The target is the GmrSD restriction endonucleases C-terminal domain-containing protein from Alphaproteobacteria.

Target sequence: MTVRLIILLSIVCSGPAGAHGGGLNSDGCHNELKKGNYHCHRNSDTPDTESRDKPLRHTPYWRDLYSYRSYPTNISTGFYTDMKCPTNIDHVVSLKDAHESGGFNWSSSKRTRFANDKSNHVPSCRVINSSKGSSTPKDFFRKSSDGRGMDYEIKDRCAYVEIYFKVKKKYNLSFTNNAPEVFAQCGIALK

Starting nanobody, numbered sequentially along the chain: QVQLVESGGGLVQAGGSLRLSCAASGSISSIIDTGWYRQAPGKQRELVATIEIGGDTYYADSVKGRFTISRDNAKNTVYLQMNSLKPEDTAVYYCRHIPIGRGGLGRYWGQGTQVTVSS

In silico complex, binder last:
């Protein structure tokens, strides 16, 4: 018997019941794509139901695990800069950051709740949002990953840091990949 | 644009209470978060409590259970009720608004109100 971790184990089925498939071991797990690795499927259900993933499994991040429903911002000046621009919604704690900080343990319903929690949403210039990506505060304040210098001047860094901190506390997420000095400059002690 | 005025500071004995007010002039409908910070002499400013537009609150561990933040939308005012005050609560207290779409305009700070707690 070969065991393999599944990138996406248990897909939440919001569609037809006929999407189920695949063979499973006694706990719904088996090797499928590569020898010597472990992955899990539930007996009777397809991997398209994320709610079937067991807690404490390290599920790789996929954006589709977080059922985010976008909405118009109706505002022409983003949160991070003074410039007028087309805006969309930025997740202040990105979905990937949340996932890697503890969201890999969440149920599908908690992932959906996080993605749609407006306390983690700010309007952002689309170009700023794209440049930020999944960065933590330290990385977002640095030059872009391509080394071309600062892409943009972030005007009120501490407003951003405060929201980021509060969201992570609200969801009991780890600060392991964060630099404490970035928060201390904003009056926030990481413990 | 929006002006913030803190009031309610003063001198109080340890164990006493004070209520701070942060009154805003102008519209606050675009504010997503309001917070109280404090700064003791020679120390860095620290976050004390916040209230979001939806009513959710946050408290620093050092004040949890003793301080309560609240909001009166009709008066455009946020309050910080401070009970069981300790000498280590002595600081200048600042109010701050965080606007939703005015990036880089975190200038919505008040001028501060002094709180002094004597033992």

All structures and binding effects here are computed estimates that would need confirming by experiment.

## Design 1: D33E and G103H

The first design combined D33E in CDR1 with G103H in CDR3, and its predicted binding fell far short of the starting nanobody's. The binder's Asp33 had formed a salt bridge with the target's Lys166 while lying close to the like-charged Glu162. Gly103 had made no steady contact. Glutamate keeps the charge but reaches farther, which could upset that balance. The variant had no reliable pose, however, so neither change could be singled out.

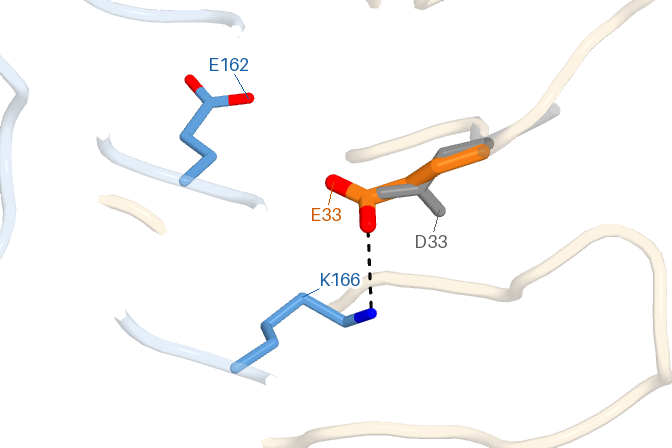
D33E near the target's Glu162 and Lys166, with the old side chain in gray, the new one in orange and target residues in blue. Here and below, any dashes link polar atoms that lie close in one sampled model; a bond that most other predictions lack is treated as absent in the text.

## Design 2: G103R

With G103R alone, the predicted binding outlook was strongly negative relative to the start. No dependable pose emerged, although the original glycine had no lasting contact to lose. Glycine takes little room and permits backbone shapes that other residues resist, so CDR3 may have needed one of those properties here.

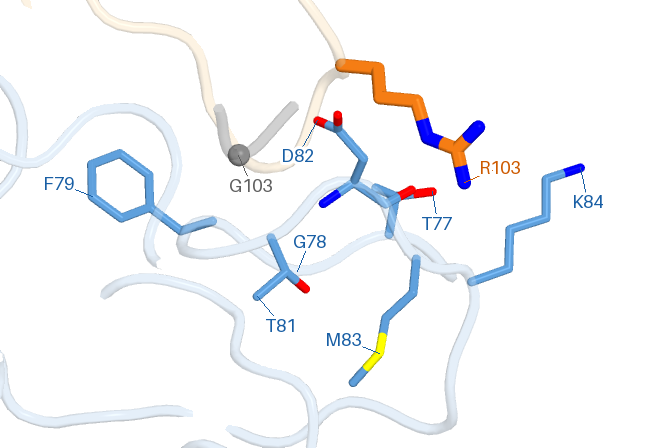
G103R laid onto the earlier design's pose, with target residues including Thr77, Gly78 and Phe79.

## Design 3: G54N and P99V

With G54N in CDR2 and P99V in CDR3, the binder was predicted to bind much better than the start. The new contacts at those positions were modest: Asn54 grazed the target's Lys170, where glycine had made no steady contact, and Val99 only brushed Phe79, as proline had.

The pose moved, though. The binder's Tyr37 gained a hydrogen bond to the backbone of the target's Cys186. Its Arg96 left Asp156 and Ala159 for a salt bridge with Glu162, at the price of sitting near the positive Lys166, and its Leu47 stopped packing against Glu162. Replacing glycine and proline alters the shapes a loop can take, which may have let the binder settle differently. Both changes were carried forward, with no way to divide the credit.

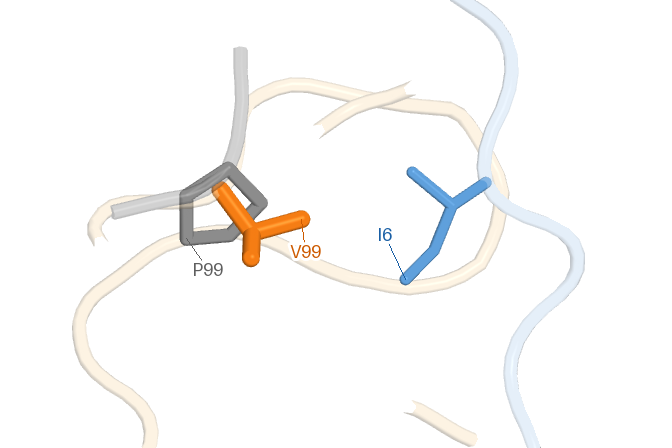
P99V, with the old binder laid onto the new pose and the target's Ile6 drawn.

## Design 4: I32L

Against the best design so far, I32L in CDR1 sharply lowered predicted affinity. Neither side chain held a steady contact with the target in these poses. Even so, the binder shifted, and its Ile100 and Leu105 lost their packing against the target's Val122 and Thr77, respectively. Isoleucine branches closer to the backbone than leucine and may have helped support the neighboring CDR3.

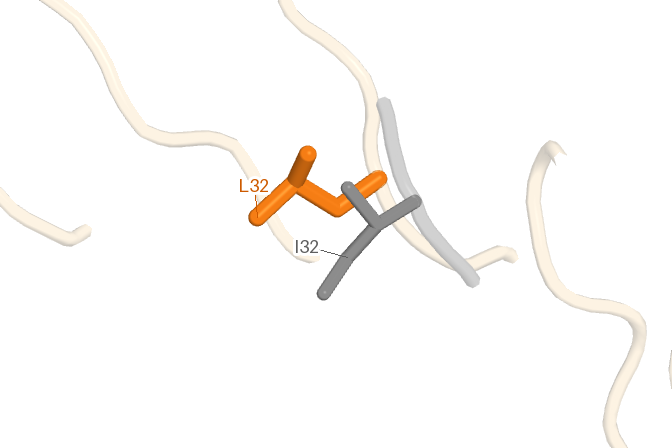
I32L, with no target residue close enough to draw.

## Design 5: G101N and G103S

Making G101N and G103S in CDR3 gave a weaker predicted binder than the best design so far. Asn101 lost the glycine's light touch on the target's Ile75, while Ser103 gained a backbone hydrogen bond with Lys155. As the pose shifted, the binder's Leu105 moved from Thr77 to Ala159, and its Ile100 came off Val122. The new hydrogen bond apparently did not make up for the disturbed packing.

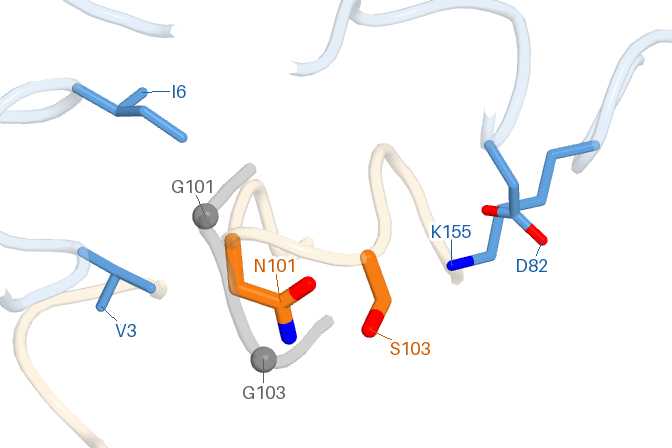
G101N and G103S, with the old binder laid onto the new pose and the target's Val3, Ile6, Asp82 and Lys155 drawn.

## Design 6: R102K and G103E

For R102K with G103E, both in CDR3, modelled binding strength seemed far lower than for the best design so far. Neither position contacted the target steadily before or after, so local contacts did not explain the drop. Elsewhere, the pose moved and the binder's Thr50 lost its hydrogen bond to the target's Lys166.

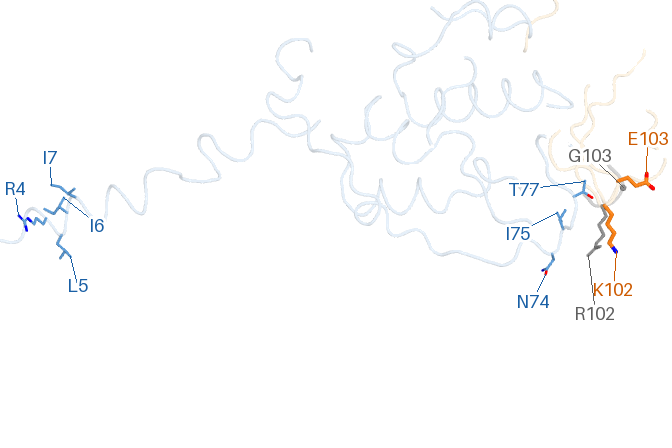
R102K and G103E, with target residues including Asn74, Ile75 and Thr77.

## Design 7: I53H

The predicted binding of the I53H variant paralleled that of the best design so far. This CDR2 position had no steady target contact as either isoleucine or histidine, which may be why a polar ring could replace a hydrophobic side chain with little effect. Ile53 stayed.

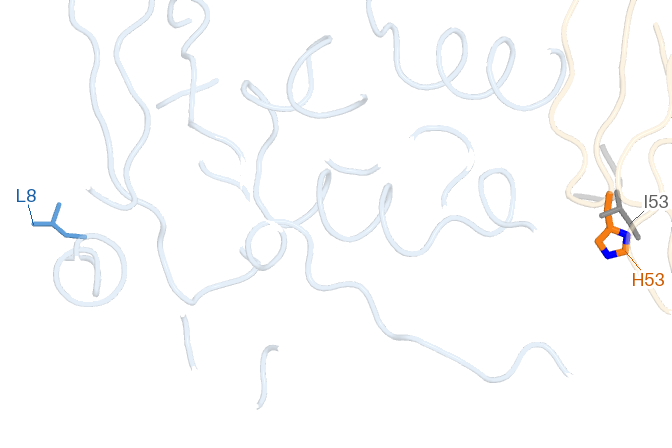
I53H beside the target's Leu8.

## Design 8: I31S and G103Q

For I31S in CDR1 with G103Q in CDR3, the computed binding outlook was poorer than for the best design so far. Neither position engaged the target in either form, but the binder repositioned. Its Leu47 gained packing on the target's Lys166, its Glu52 packed against Ser119, and its Arg96 regained the salt bridge with Asp156.

In exchange, the framework lost its hold on a neighboring stretch of the target: Tyr37 released the Cys186 backbone, and Leu47 lost both its backbone hydrogen bond with Gly187 and its packing on Ile188. Those losses may have outweighed the gains.

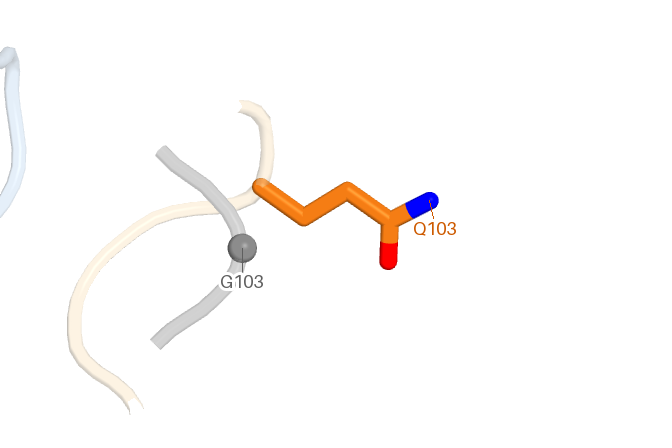
G103Q, with the old binder laid onto the new pose and no target residue near enough to draw.

## Design 9: D56N and I98Y

With D56N in CDR2 and I98Y in CDR3, the binder was expected to bind much worse than the best design so far. Asp56 had formed a salt bridge with the target's Lys170, whereas the uncharged Asn56 only skimmed Lys170 and Ser119. Ile98 had packed against Glu162 and Ile163. Tyr98 kept Glu162 but traded Ile163 for Ala159, also hydrogen bonding to that residue's backbone.

In the shifted pose, the binder's Arg102 gained a backbone hydrogen bond with Thr77, but Tyr37 let go of Cys186 and Ile100 of Val122. Both the lost charge and the bulkier ring could have contributed.

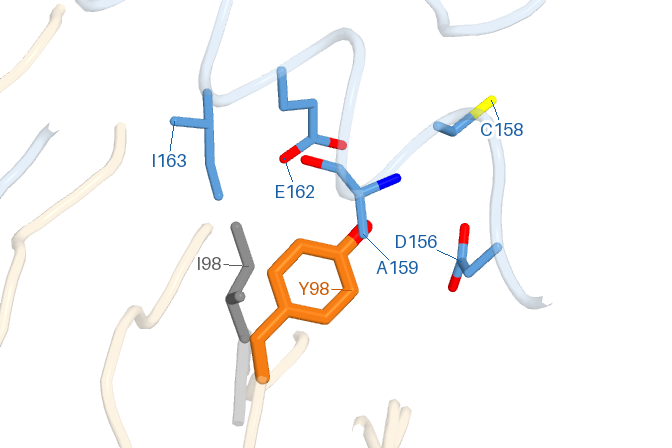
I98Y with the target's Asp156, Cys158, Ala159, Glu162 and Ile163.

## Design 10: T50Q

Taking the best design so far as the baseline, T50Q in CDR2 greatly reduced predicted affinity. Thr50 had both packed against the target's Lys166 and hydrogen bonded to it. Glutamine can form hydrogen bonds too, but the variant yielded no trustworthy pose. Its longer side chain may not have fitted a space that suited a compact hydroxyl-bearing residue.

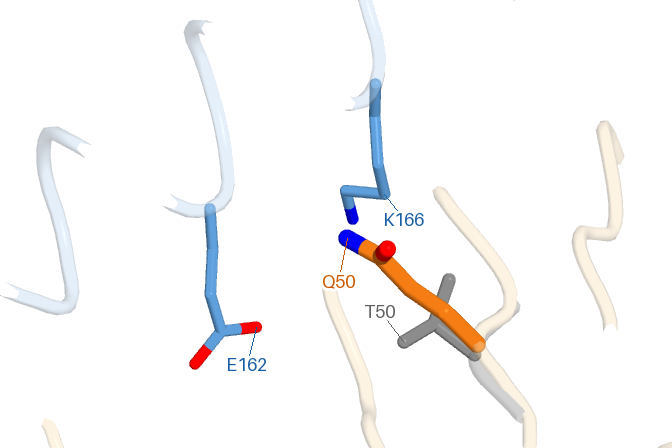
T50Q laid onto the earlier design's pose, with the target's Glu162 and Lys166.

## Design 11: E52D

E52D in CDR2 made a stronger predicted binder than the best design so far. Glu52 had only just reached the target's Ser119. Asp52 packed against Ser119 and Lys166 and formed salt bridges with Lys166 and Lys170. These lysines lie about a turn apart on a helix, and the shorter side chain seems to have placed the same negative charge where both could use it.

The pose also adjusted. The binder's Ile32 now packed on Ile163, Leu47 on Phe165 and Ile53 on Ser119, and Arg96 was no longer close to the like-charged Lys166. Tyr37's hydrogen bond to Cys186 and Ile98's packing on Glu162 were lost. E52D was carried forward alongside G54N and P99V.

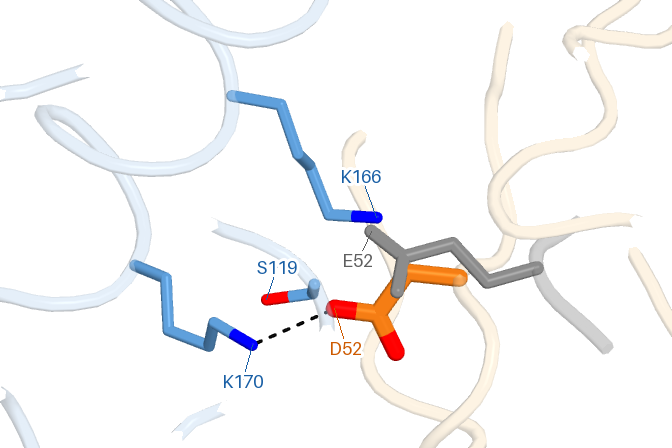
E52D with the target's Ser119, Lys166 and Lys170.

## Design 12: D52Y and T57L

With D52Y and T57L in CDR2, computed binding strength appeared far below that of the best design so far. Tyrosine put a large neutral ring in place of the aspartate that had paired with the target's Lys166 and Lys170. Thr57 had only brushed Lys166. The lost salt bridges were the more obvious suspect, but the changes came together and left no reliable pose to examine.

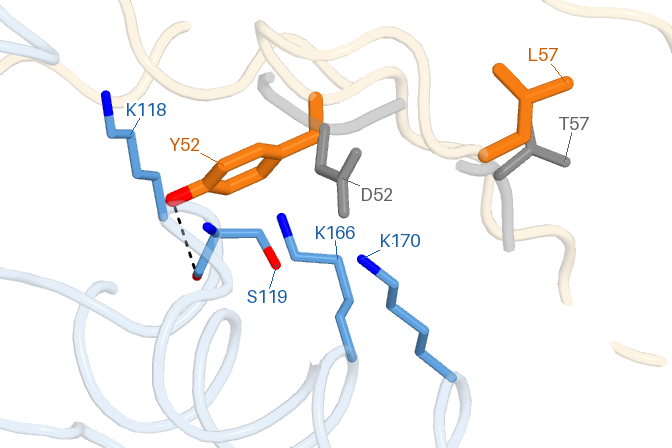
D52Y and T57L with the target's Lys118, Ser119, Lys166 and Lys170.

## Design 13: D56M

The D56M variant was predicted to underperform the best design so far. In CDR2, Met56 still packed against the target's Lys170, but it lacked the aspartate's salt bridge to that lysine and its backbone hydrogen bond with Lys166. The binder's Asp52 also lost its Lys166 salt bridge and Ser119 packing, and Ile32 left Ile163, though Ile98 regained Glu162. Packing along the lysine was apparently no substitute for pairing with its charge.

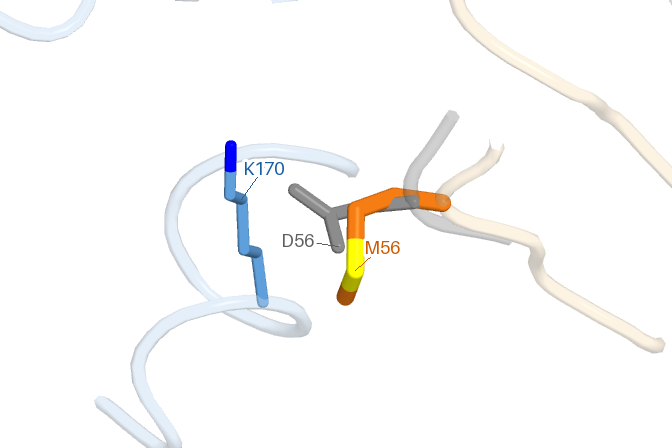
D56M beside the target's Lys170.

## Design 14: R96N and I100L

The predicted binding outlook for R96N with I100L, both in CDR3, was about neutral against the best design so far. Asn96 only grazed the target's Glu162, giving up arginine's salt bridge. Leu100 kept isoleucine's packing on Phe79 and Pro123 and exchanged Val122 for Ile75. Elsewhere, the binder's Ile32 gained Phe79 as Ile98 lost it, and Leu105 moved from Thr77 to Ala159. Either the salt bridge mattered little or the repacking offset its loss. Neither change was kept.

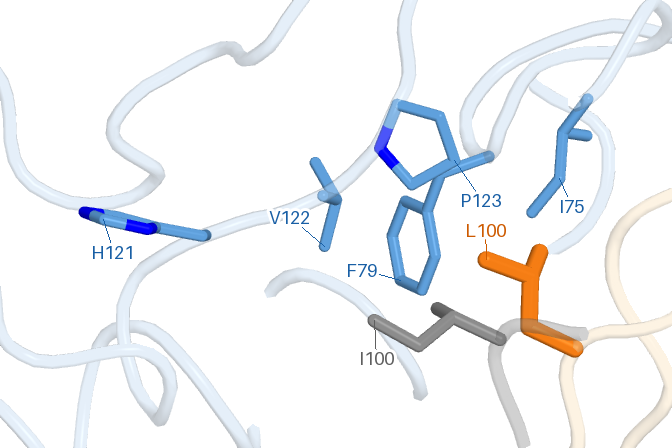
I100L with the target's Ile75, Phe79, His121, Val122 and Pro123.

## Design 15: D56A and R107H

With D56A in CDR2 and R107H in CDR3, the binder was predicted to bind far worse than the best design so far. Ala56 kept none of the aspartate's contacts with the target's Lys166 and Lys170. His107 still packed on Asp156, Cys158 and Ala159, but it offered Asp156 and Glu162 hydrogen bonds where arginine had made salt bridges.

The pose shifted, restoring the binder's Tyr37 hydrogen bond to Cys186 but breaking the Asp52 salt bridge with Lys166 and the Ile32 packing on Ile163. Histidine is mostly uncharged at neutral pH, so both changes removed charge pairing, and either could have hurt.

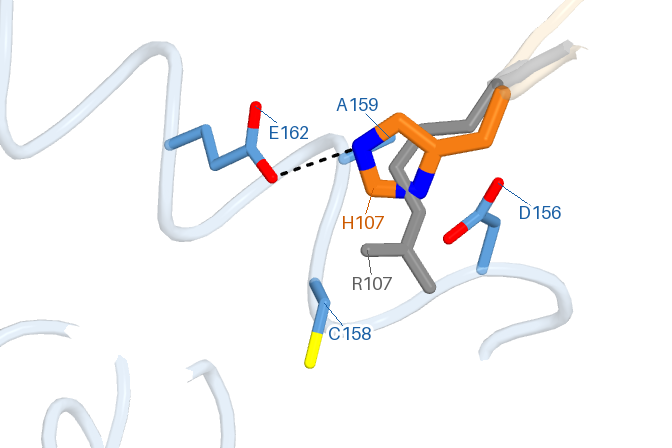
R107H with the target's Asp156, Cys158, Ala159 and Glu162.

## Design 16: I98Y

On its own, I98Y in CDR3 lowered predicted affinity relative to the best design so far. Ile98 had packed against the target's hydrophobic Phe79 and Ile163. Tyr98 instead lay against Ala159 and hydrogen bonded to Glu162. The binder also lost Ile32's packing on Ile163, Leu105's on Thr77 and Asp52's salt bridge with Lys166. As in design 9, tyrosine gained a hydrogen bond but left Ile163, suggesting that a smaller nonpolar side chain fitted this spot better.

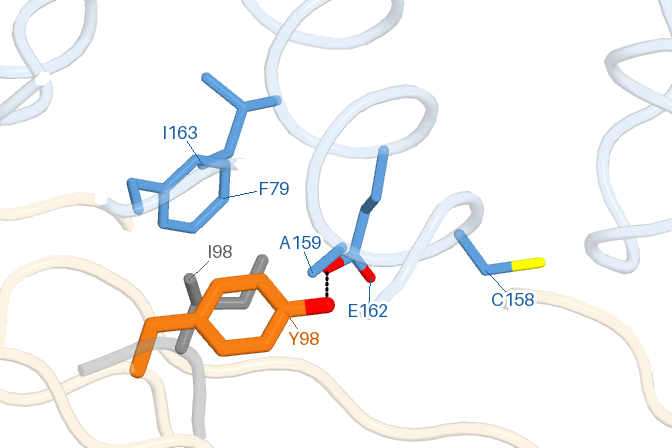
I98Y with the target's Phe79, Cys158, Ala159, Glu162 and Ile163.

## What the target wants

The best design overall was design 11, carrying E52D, G54N and P99V. It had a confidently modelled interface and was predicted to bind far better than the start.

Final sequence: QVQLVESGGGLVQAGGSLRLSCAASGSISSIIDTGWYRQAPGKQRELVATIDINGDTYYADSVKGRFTISRDNAKNTVYLQMNSLKPEDTAVYYCRHIVIGRGGLGRYWGQGTQVTVSS

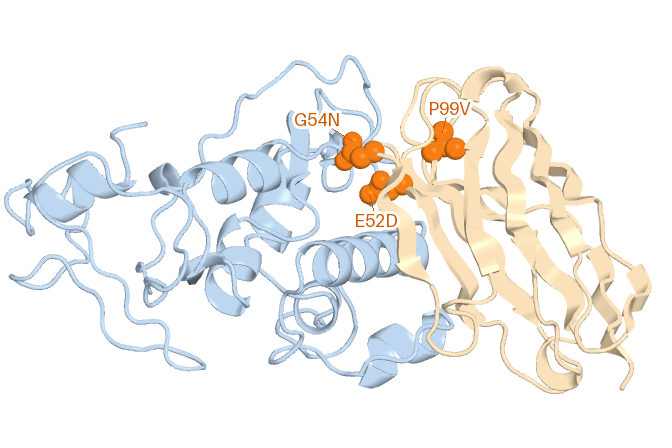
The final complex, with the target in pale blue, the binder in pale orange and side chains that differ from the start as orange spheres.

The predictions favored short acidic and polar side chains around the target's Lys166 and Lys170. The binder's Asp52 paired with both, Asp56 with Lys170 and Asp33 with Lys166, while Thr50 hydrogen bonded to Lys166. Nearby, Asn54 hydrogen bonded to the target's Asp117. The target's acidic Asp156 and Glu162 were met by the binder's Arg107, with Arg96 also pairing with Glu162 but looking more replaceable.

Hydrophobic packing completed the modelled interface. The binder's Ile32 and Ile98 covered the target's Ile163, and its Ile98, Ile100 and Leu105 gathered around Phe79. Its Tyr58 and framework Leu47 packed on Phe165, with Leu47 also holding Gly187 and Ile188.

The predictions argued against glutamine at binder position 50, leucine at 32, tyrosine at 98 and removing the charge at 52 or 56. They also favored keeping Gly103: it made no steady contact, yet every design that replaced it fared worse, although only arginine was tested alone.